User: Which surface of the target, a DUF7674 family protein from Eubacteriales, does this 86-residue minibinder cover?
Target sequence: MSIIKPTPGHDEDSGPMTPEQFALRLGERFPEKRRTLLNHVQAYRRLAGHVFFAEEINTPLLALLEEEEDIGAIQWYCMLIEKMWFQGDTDAKNIVEVTIIERLSDDPALWLRFGQYISKEFRWAVNDKILPMLALNIPKLPTDGWQKKRPRNRK
Starting design: MILELIRELKREVRRFLREVFERAGEGGTPEENRRALEAARKYRRRVAEIKRLIEDEVDDEEVRERLQRYLGFPADYLDVVEALSR

In silico complex, binder last:
């Protein structure tokens, strides 16, 4: 009797996730991005991840952080970025550090807002691993006593 | 110094791609496309030069590897420019 095996690529038993897998997750959350991804791959014959994620994560997330009206969308993008760092392969991690984090750090006010939506663990990774590599002259994100910006939770 | 060279390259390449996107939206002329392809070749040479500097001047293997990974971004940009300019 054979044992039913999990489908490859699911969270539980997958190895590091590829940028393509994260791009597909964007299309699951935002259906219009399915066509964007298809057009991108057809035009360039691959996922040009640093270009794709700058346009499909950085641009909308910065606009959302500027207004802070659609909190759910902000939280979702931040969760995806965090997953790209912790669960992503070398290429996904590289996109986070060199493209996504660097662009977010350009505006100090938006940088601090971004920090409020990510986990303590990711703030430590940003401060200890990403910012030193980029040599950015931006203050480290707060880590002591800080919680994600969430409604109703008492500390 | 090497990080400054990479940061300047990054700013130039991002601006270059934005300019190419704008022209592609309006249909670039053959001359504009040829100049974009020539500029892309120039940027690829700068990437190669920076990689050599990293190999020649950075002794710490972890630092060297991270700097070389930082230079992963230009290929995506330059491939897109070339595809849009063919």
């Amino acid at each position: 009797m054979s044992i039913i095996k999990p489908t490859p690529g699911h969270d539980e038993d997958s190895g590091p996730m590829t940028p393509e897998q994260f791009a597909l997750r964007l299309g699951e959350r935002f259906p219009e991005k399915r066509r964007t991804l298809l057009n991108h791959v057809q035009a360039y014959r691959r996922l040009a991840g640093h270009v794709f994620f700058a346009e499909e994560i950085n641009t909308p997330l910065l606009a959302l952080l500027e207004e802070e009206e659609d909190i759910g969308a902000i939280q979702w993008y931040c969760m995806l970025i965090e997953k790209m760092w912790f669960q992503g392969d070398t290429d996904a991690k590289n996109i986070v550090e060199v493209t996504i984090i660097e662009r977010l750090s350009d505006d100090p006010a938006l940088w601090l807002r971004f920090g409020q939506y990510i986990s303590k663990e990711f703030r430590w990774a940003v401060n200890d691993k990403i910012l030193p590599m980029l040599a950015l002259n931006i203050p480290k994100l707060p880590t002591d006593g800080w919680q994600k910006k969430r409604p109703r939770n008492r500390k | 110094m090497i990080l400054e060279l990479i940061r300047e390259l990054k700013r130039e390449v991002r601006r270059f791609l934005r300019e190419v996107f704008e022209r592609a939206g309006e249909g670039g002329t053959p001359e504009e496309n040829r100049r974009a392809l020539e500029a892309a070749r120039k940027y690829r040479r700068r990437v190669a030069e920076i990689k050599r500097l990293i190999e020649d001047e950075v002794d710490d293997e972890e630092v060297r590897e991270r700097l070389q990974r930082y230079l992963g971004f230009p290929a995506d940009y330059l491939d897109v420019v070339e595809a849009l300019s063919r």

Expert: It covers a groove lined by several helices and the loop around R46 and A48. One side offers Y44, H50 and V51; the middle offers T90, N94, V98, E102 and R103; the far edge offers M133 to L136. Two binder helices do the work. On helix 1, K10 reaches the target's V98 and E102, while L17 and F21 lie near V51 and E55. On helix 3, R66, R69, Y70 and F73 cover the middle and far edge, D76 and D79 face R46, and V80, A83 and L84 rest against Y44. All of this, structures and binding outcomes alike, comes from computation; none of it has been measured.

User: Start with the mutant K10→Y/Y70→F. In the parent, K10 on helix 1 forms a salt bridge with the target's E102, hydrogen-bonds to the backbone of V98 and touches both residues. Y70 on helix 3 rests on V98. What happens?

Expert: Predicted affinity is far lower, so the parent stays. Y10 keeps only its contact with E102, and F70 touches V98 and M133. Binder residues L17 and F21 also lose V51 and E55. A likely factor is that tyrosine has no positive charge to pair with E102, though the two swaps are not separated here.

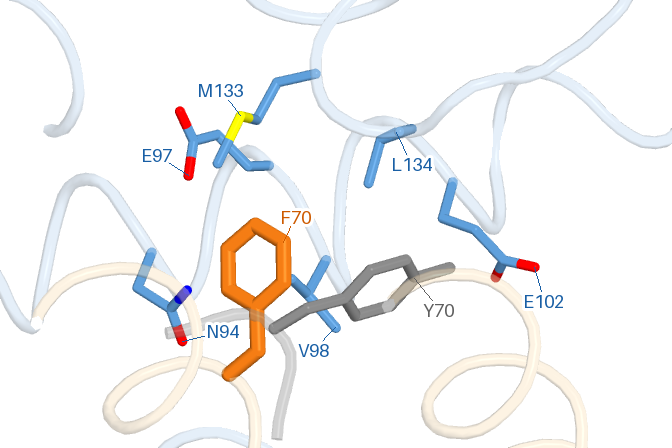
Y70→F near the target's V98 and M133, with the old side chain in gray, the new one in orange and the target's residues in blue. Dashes in these pictures mark polar contacts in a single prediction; the discussion ignores those that don't recur across predictions.

User: Next, F73→I/V80→S on the same parent. Both sit on helix 3: F73 against the target's H50 and V98, V80 against Y44 and V51.

Expert: This mutant scores far below the parent in the calculation. I73 still meets H50 and V98, but S80 keeps only Y44. Nearby, the binder's D76 loses its hydrogen bonds to the backbone of G49 and H50. Serine is smaller and more polar than valine, which may suit the greasy patch at V51 less well, but the pair shares the blame. The parent is unchanged.

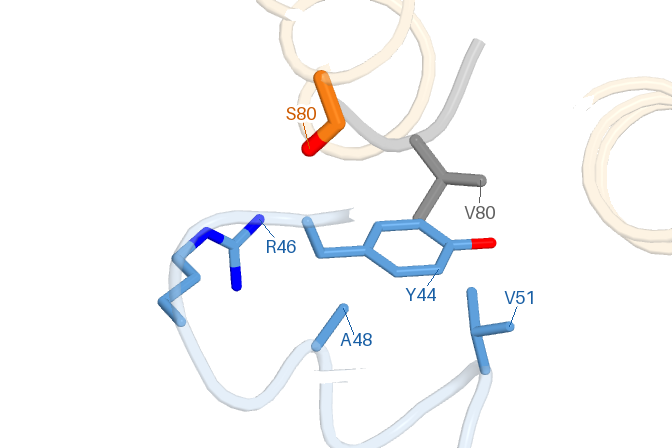
V80→S, with the target's Y44 and V51 among the residues drawn.

User: What about K10→R alone? The positive charge stays, facing the target's E102 and the backbone of V98.

Expert: Even so, it is expected to be a much weaker binder, and K10 stays. R10 keeps the salt bridge with E102 and the hydrogen bond to the V98 backbone, but no longer lies against V98. Some contacts appear: the binder's L3 meets M133, R7 meets A135, and Y77 hydrogen-bonds to the backbone of H50. Others vanish, as L17 leaves V51 and F21 leaves E55. Arginine's larger head group may fit less easily here; charge alone evidently does not settle the matter.

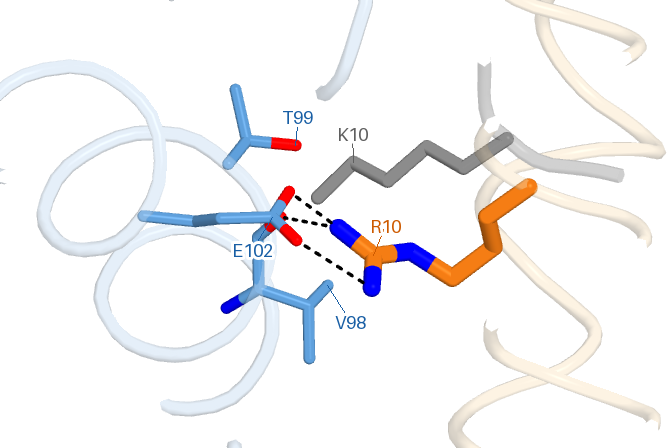
K10→R beside the target's V98 and E102.

User: Now K10→Y/R69→Y. K10 has the contacts already described. R69, on helix 3, touches the target's T90, and its own backbone hydrogen-bonds to N94.

Expert: The calculation strongly disfavors it, and the parent is kept. Y10 retains the V98 and E102 contacts and the hydrogen bond to the V98 backbone, but not the salt bridge. Y69 touches T90 and N94, and its backbone bond survives, as it can when only a side chain changes. The mutant gives up two positive charges, one of them paired with E102, which may explain part of the drop. Which swap costs more is unknown.

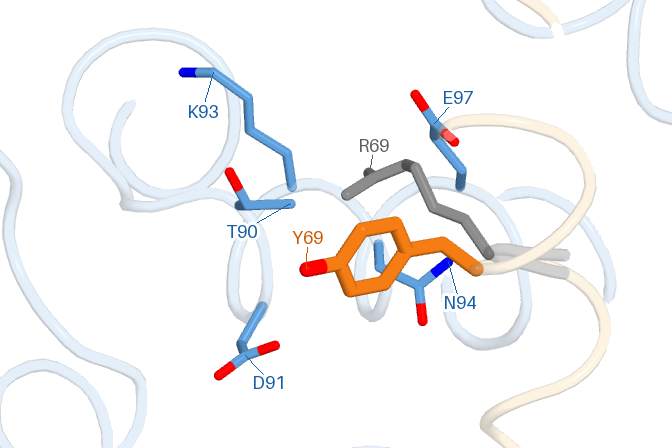
R69→Y among target residues including T90 and N94.

User: And K10→R/Y70→F? That joins two swaps already seen, at the E102 contact and the V98 contact.

Expert: It is predicted to weaken binding by a large margin, so neither swap is carried forward. R10 holds the salt bridge with E102 and touches V98, but lacks the hydrogen bond to its backbone. F70 gains ground, reaching E97, V98 and M133, while L17 and F21 again lose V51 and E55. Since K10→R alone already does badly, this result says little about Y70→F.

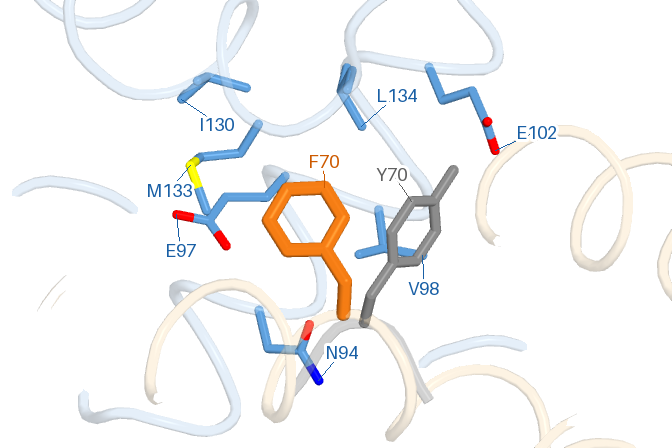
Y70→F near the target's E97, V98 and M133.

User: Try D76→Y. D76, on helix 3, forms a salt bridge with the target's R46, hydrogen-bonds to the backbone of G49 and H50, and touches A48 and H50.

Expert: Predicted affinity is far lower, and D76 stays. The model finds no placement reliable enough to read new contacts from. The plainest inference is that neutral, bulky tyrosine cannot replace an acid that pairs with R46.

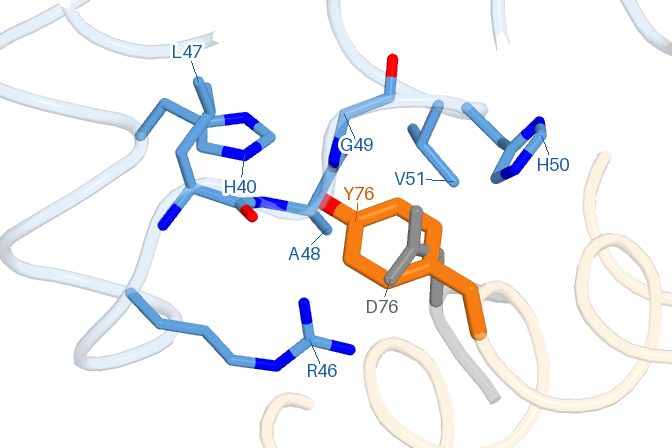
D76→Y, laid onto the parent's pose, near the target's R46, G49 and H50.

User: Then F73→I by itself, with the parent's F73 lying against the target's H50 and V98?

Expert: The mutant scores below the parent, a plain loss in the prediction but a smaller one than when V80→S comes along. I73 touches the same two target residues, while the binder's K10 loses its contact with V98. Isoleucine is greasy but not aromatic, so the missing ring may be what matters. F73 remains.

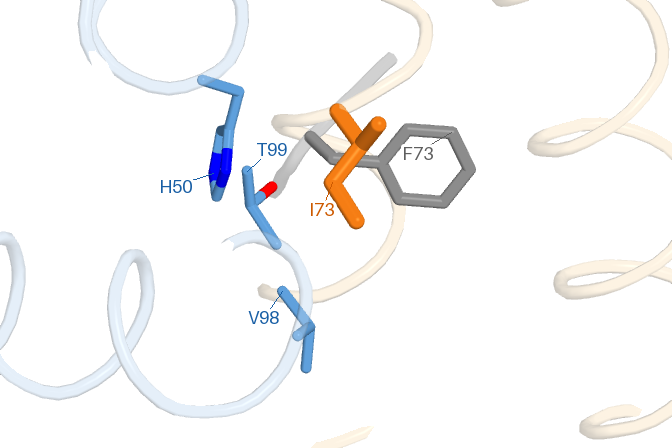
F73→I beside the target's H50 and V98.

User: Next is V80→D, which puts an acid where valine meets the target's Y44 and V51.

Expert: The calculation disfavors it heavily, and V80 is retained. No trustworthy pose emerges, so its contacts stay unknown. A charged side chain is probably costly beside the nonpolar V51 and the ring of Y44.

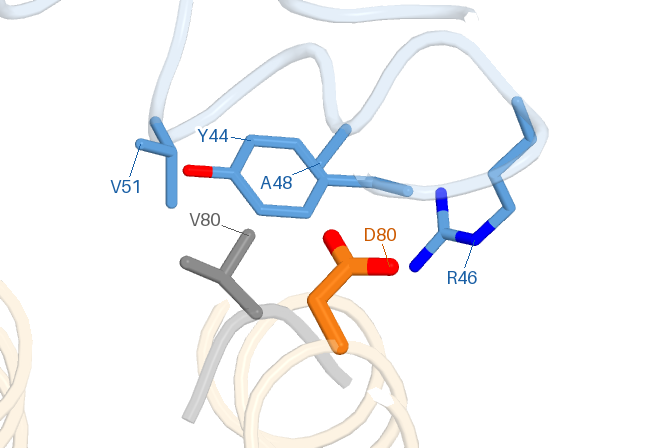
V80→D, laid onto the parent's pose, near the target's Y44 and V51.

User: What does R14→D/D76→H do? R14, on helix 1, sits close to the target's R103, a like charge. D76 has its salt bridge with R46 and its backbone bonds at G49 and H50.

Expert: It is expected to be a far weaker binder, so the parent keeps both residues. The pose is too uncertain to show whether D14 pairs with R103. Histidine lacks aspartate's negative charge, and losing the partner of R46 is a reasonable suspect, but R14→D is never tested apart from it.

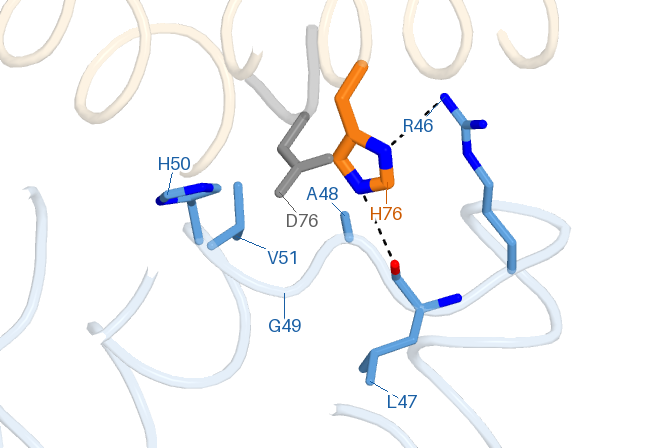
D76→H near the target's R46, G49 and H50.

User: D79→N is a subtler swap. D79, on helix 3, forms a salt bridge with the target's R46, and asparagine is nearly the same size.

Expert: The size of the predicted loss is not subtle: affinity falls far below the parent's, and D79 stays. The modelled placement is not dependable enough to list contacts. Because shape barely changes while the negative charge disappears, the lost pairing with R46 is the likeliest reason.

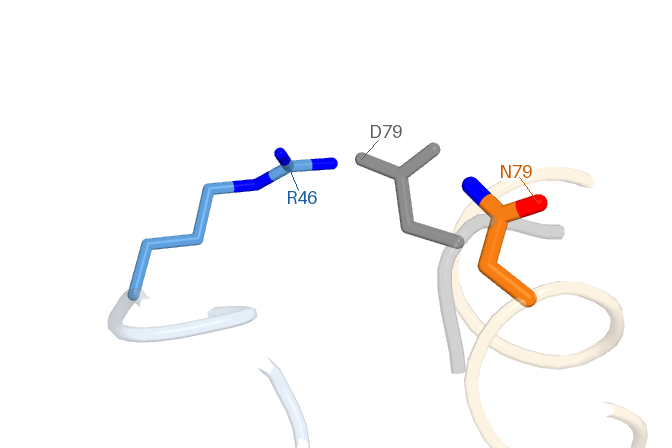
D79→N facing the target's R46.

User: Consider R66→Y/F73→I. R66, on helix 3, lies along the target's M133; F73 meets H50 and V98.

Expert: This one scores far below the parent in the prediction, and neither swap is kept. Again the pose is unreliable. F73→I alone costs less, so R66→Y probably adds to the damage, though the unread contacts do not show how.

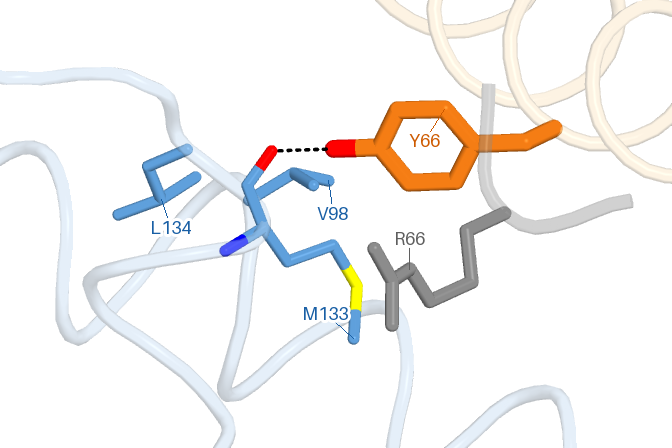
R66→Y near the target's V98 and M133.

User: And R66→E/A75→E? R66 touches the target's M133, while A75, also on helix 3, only grazes R46.

Expert: It is predicted to weaken binding greatly, leaving the parent as it is. E66 hardly reaches M133, and E75 comes no closer to R46 than alanine does. The binder's R7 gains a hydrogen bond to the backbone of M133 and a contact with A135, but L17 and F21 lose V51 and E55. Glutamate is shorter than arginine and carries the opposite charge, which may be why position 66 loses its hold; the share due to A75→E is unknown.

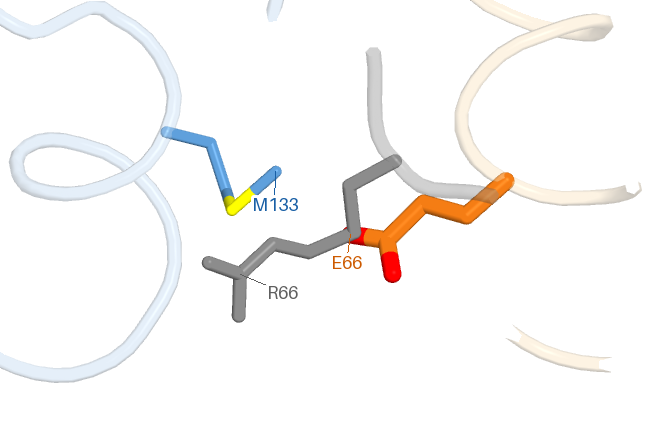
R66→E beside the target's M133.

User: Back to position 73 with F73→H, where phenylalanine lies against the target's H50 and V98.

Expert: Here predicted affinity is higher, and F73→H becomes part of the parent. H73 touches H50 but not V98, the binder's R14 now lies against R103, and F21 loses E55. So the gain does not come from a longer list of contacts. Histidine keeps an aromatic ring while adding polarity, which may suit the mixed surroundings of H50 better than a purely greasy ring.

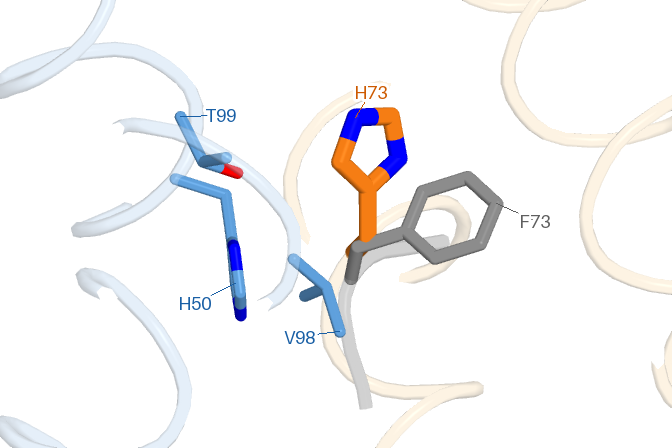
F73→H near the target's H50 and V98.

User: On that H73 parent, take L3→A/R18→E. Both are on helix 1: L3 touches the target's A135, and R18 has no lasting contact.

Expert: The calculation favors this mutant, so both swaps join H73 in the parent. A3 only skims M133, L134 and A135, and E18 still has no steady partner. Elsewhere the binder's Y70 picks up L134, while R7 gives up L136. These contacts do not explain the gain, and nothing separates the two swaps.

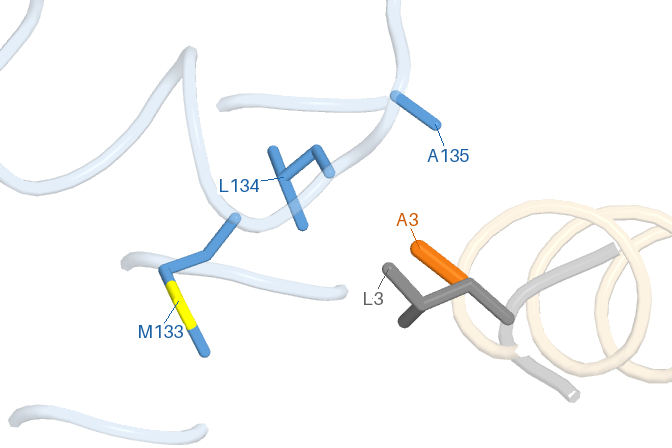
L3→A near the target's M133, L134 and A135.

User: With A3, E18 and H73 in place, what about K10→R/Y77→H? K10 still pairs with the target's E102 and bonds to the V98 backbone; Y77, on helix 3, rests on H50 and V51.

Expert: It is expected to be a much weaker binder, and the parent holds. No pose is firm enough to describe the new contacts. K10→R also does badly alone in the earlier background, so it may be harmful here too; the effect of Y77→H stays unresolved.

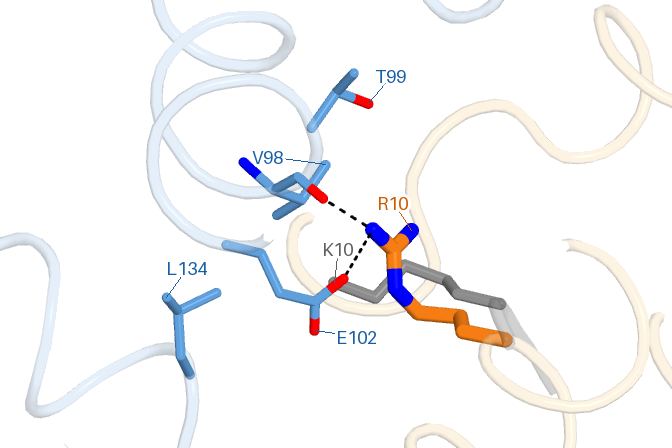
K10→R near the target's V98 and E102.

User: Then H73→Y, exchanging one polar aromatic ring for another beside the target's H50?

Expert: Predicted affinity is essentially unchanged, so H73 remains. Y73 touches H50, V98 and T99, and the binder's Y77 gains a hydrogen bond to R103. The added contacts bring no predicted advantage. Both side chains are aromatic with a polar group, which may be why they come out level.

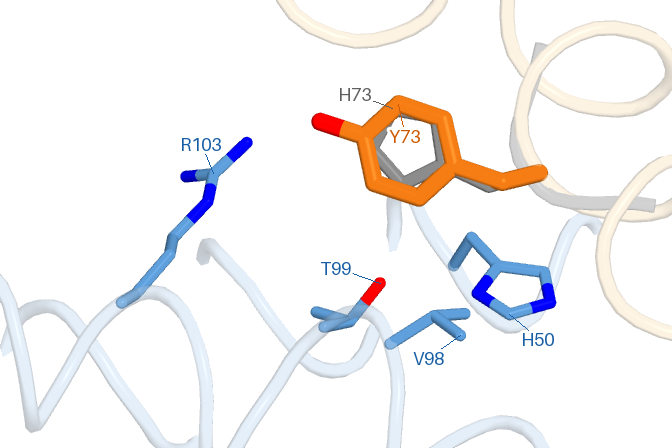
H73→Y beside the target's H50, V98 and T99.

User: K10→Q/F21→Y removes the charge that pairs with the target's E102. F21, on helix 1, merely grazes Y44 in this parent.

Expert: The mutant scores level with the parent in the calculation, and the parent is kept. Q10 scarcely meets V98 and loses both its polar bonds. Meanwhile Y21 touches and hydrogen-bonds to E55, and the binder's R14 forms a salt bridge with E102. Those new polar contacts may offset what position 10 gives up.

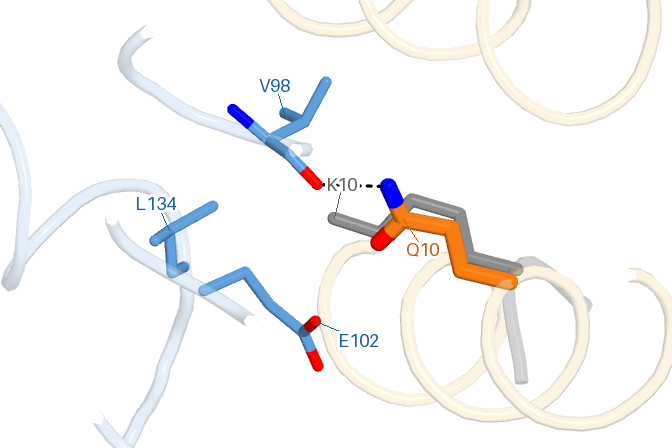
K10→Q near the target's V98 and E102.

User: And F21→Y/Y70→Q? In this parent Y70 hydrogen-bonds to the target's E97 and touches E97, V98, M133 and L134.

Expert: It is predicted neither to strengthen nor to weaken binding noticeably, so the parent stands. Y21 again bonds to E55. Q70 touches only V98 but hydrogen-bonds to the backbone of M133, and H73 regains V98. Polar glutamine may partly make up for the lost ring through that bond, with Y21 perhaps helping.

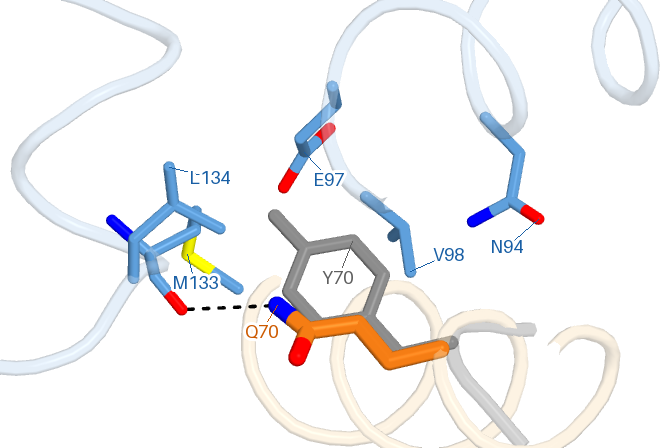
Y70→Q near the target's E97, V98 and M133.

User: Which design stands as the overall best?

Expert: The one carrying L3→A, R18→E and F73→H, which is predicted to bind far more strongly than the starting design. In its modelled interface, K10 pairs with the target's E102, R11 and R14 with D106, R66 with E97, and D76 and D79 with R46.
Final design: MIAELIRELKREVRRFLEEVFERAGEGGTPEENRRALEAARKYRRRVAEIKRLIEDEVDDEEVRERLQRYLGHPADYLDVVEALSR

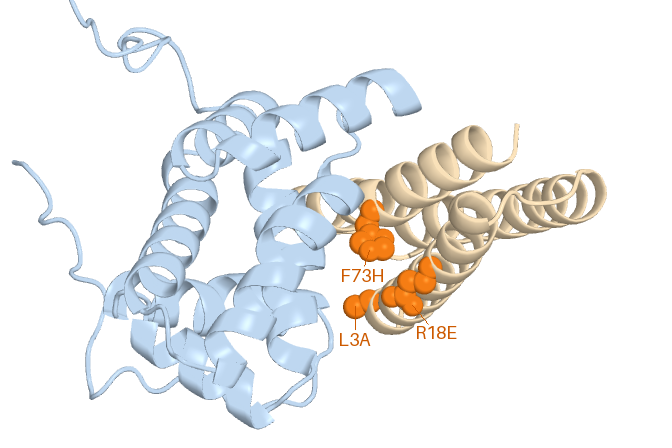
The whole final complex, target in pale blue and binder in pale orange, with the side chains that differ from the start as orange spheres.

User: So what does this target want from a binder?

Expert: The predictions favor acids opposite R46. Aspartate at 76 and 79 looks essential: D76→Y and D79→N each cost a great deal alone, so avoid neutral replacements there, however similar in size.

Next to that, Y44 and V51 want a compact greasy side chain. Valine at 80 serves, a charge is strongly disfavored, and serine looks poor, though it is tried only alongside F73→I.

Position 73, facing H50, wants an aromatic ring, preferably a polar one. Histidine comes out above phenylalanine and level with tyrosine, while isoleucine falls below phenylalanine.

Near E102 and V98, lysine at 10 is the safest choice. Arginine does badly even alone, so matching charge is not enough. Tyrosine appears only in poor pairs, yet glutamine breaks even alongside F21→Y, so the lysine is not strictly irreplaceable.

At the M133 edge, arginine at 66 is worth keeping, since both mutants that replace it do badly, though each carries a second swap. Position 70 is less clear: phenylalanine is tested only with changes at K10, and glutamine holds level with F21→Y.

The gain from L3→A/R18→E belongs to the pair, and the doubts over R14, R69 and Y77 remain, because each changes only in company. Above all, a longer contact list does not guarantee a better prediction; charge, polarity and fit at each spot deserve equal attention.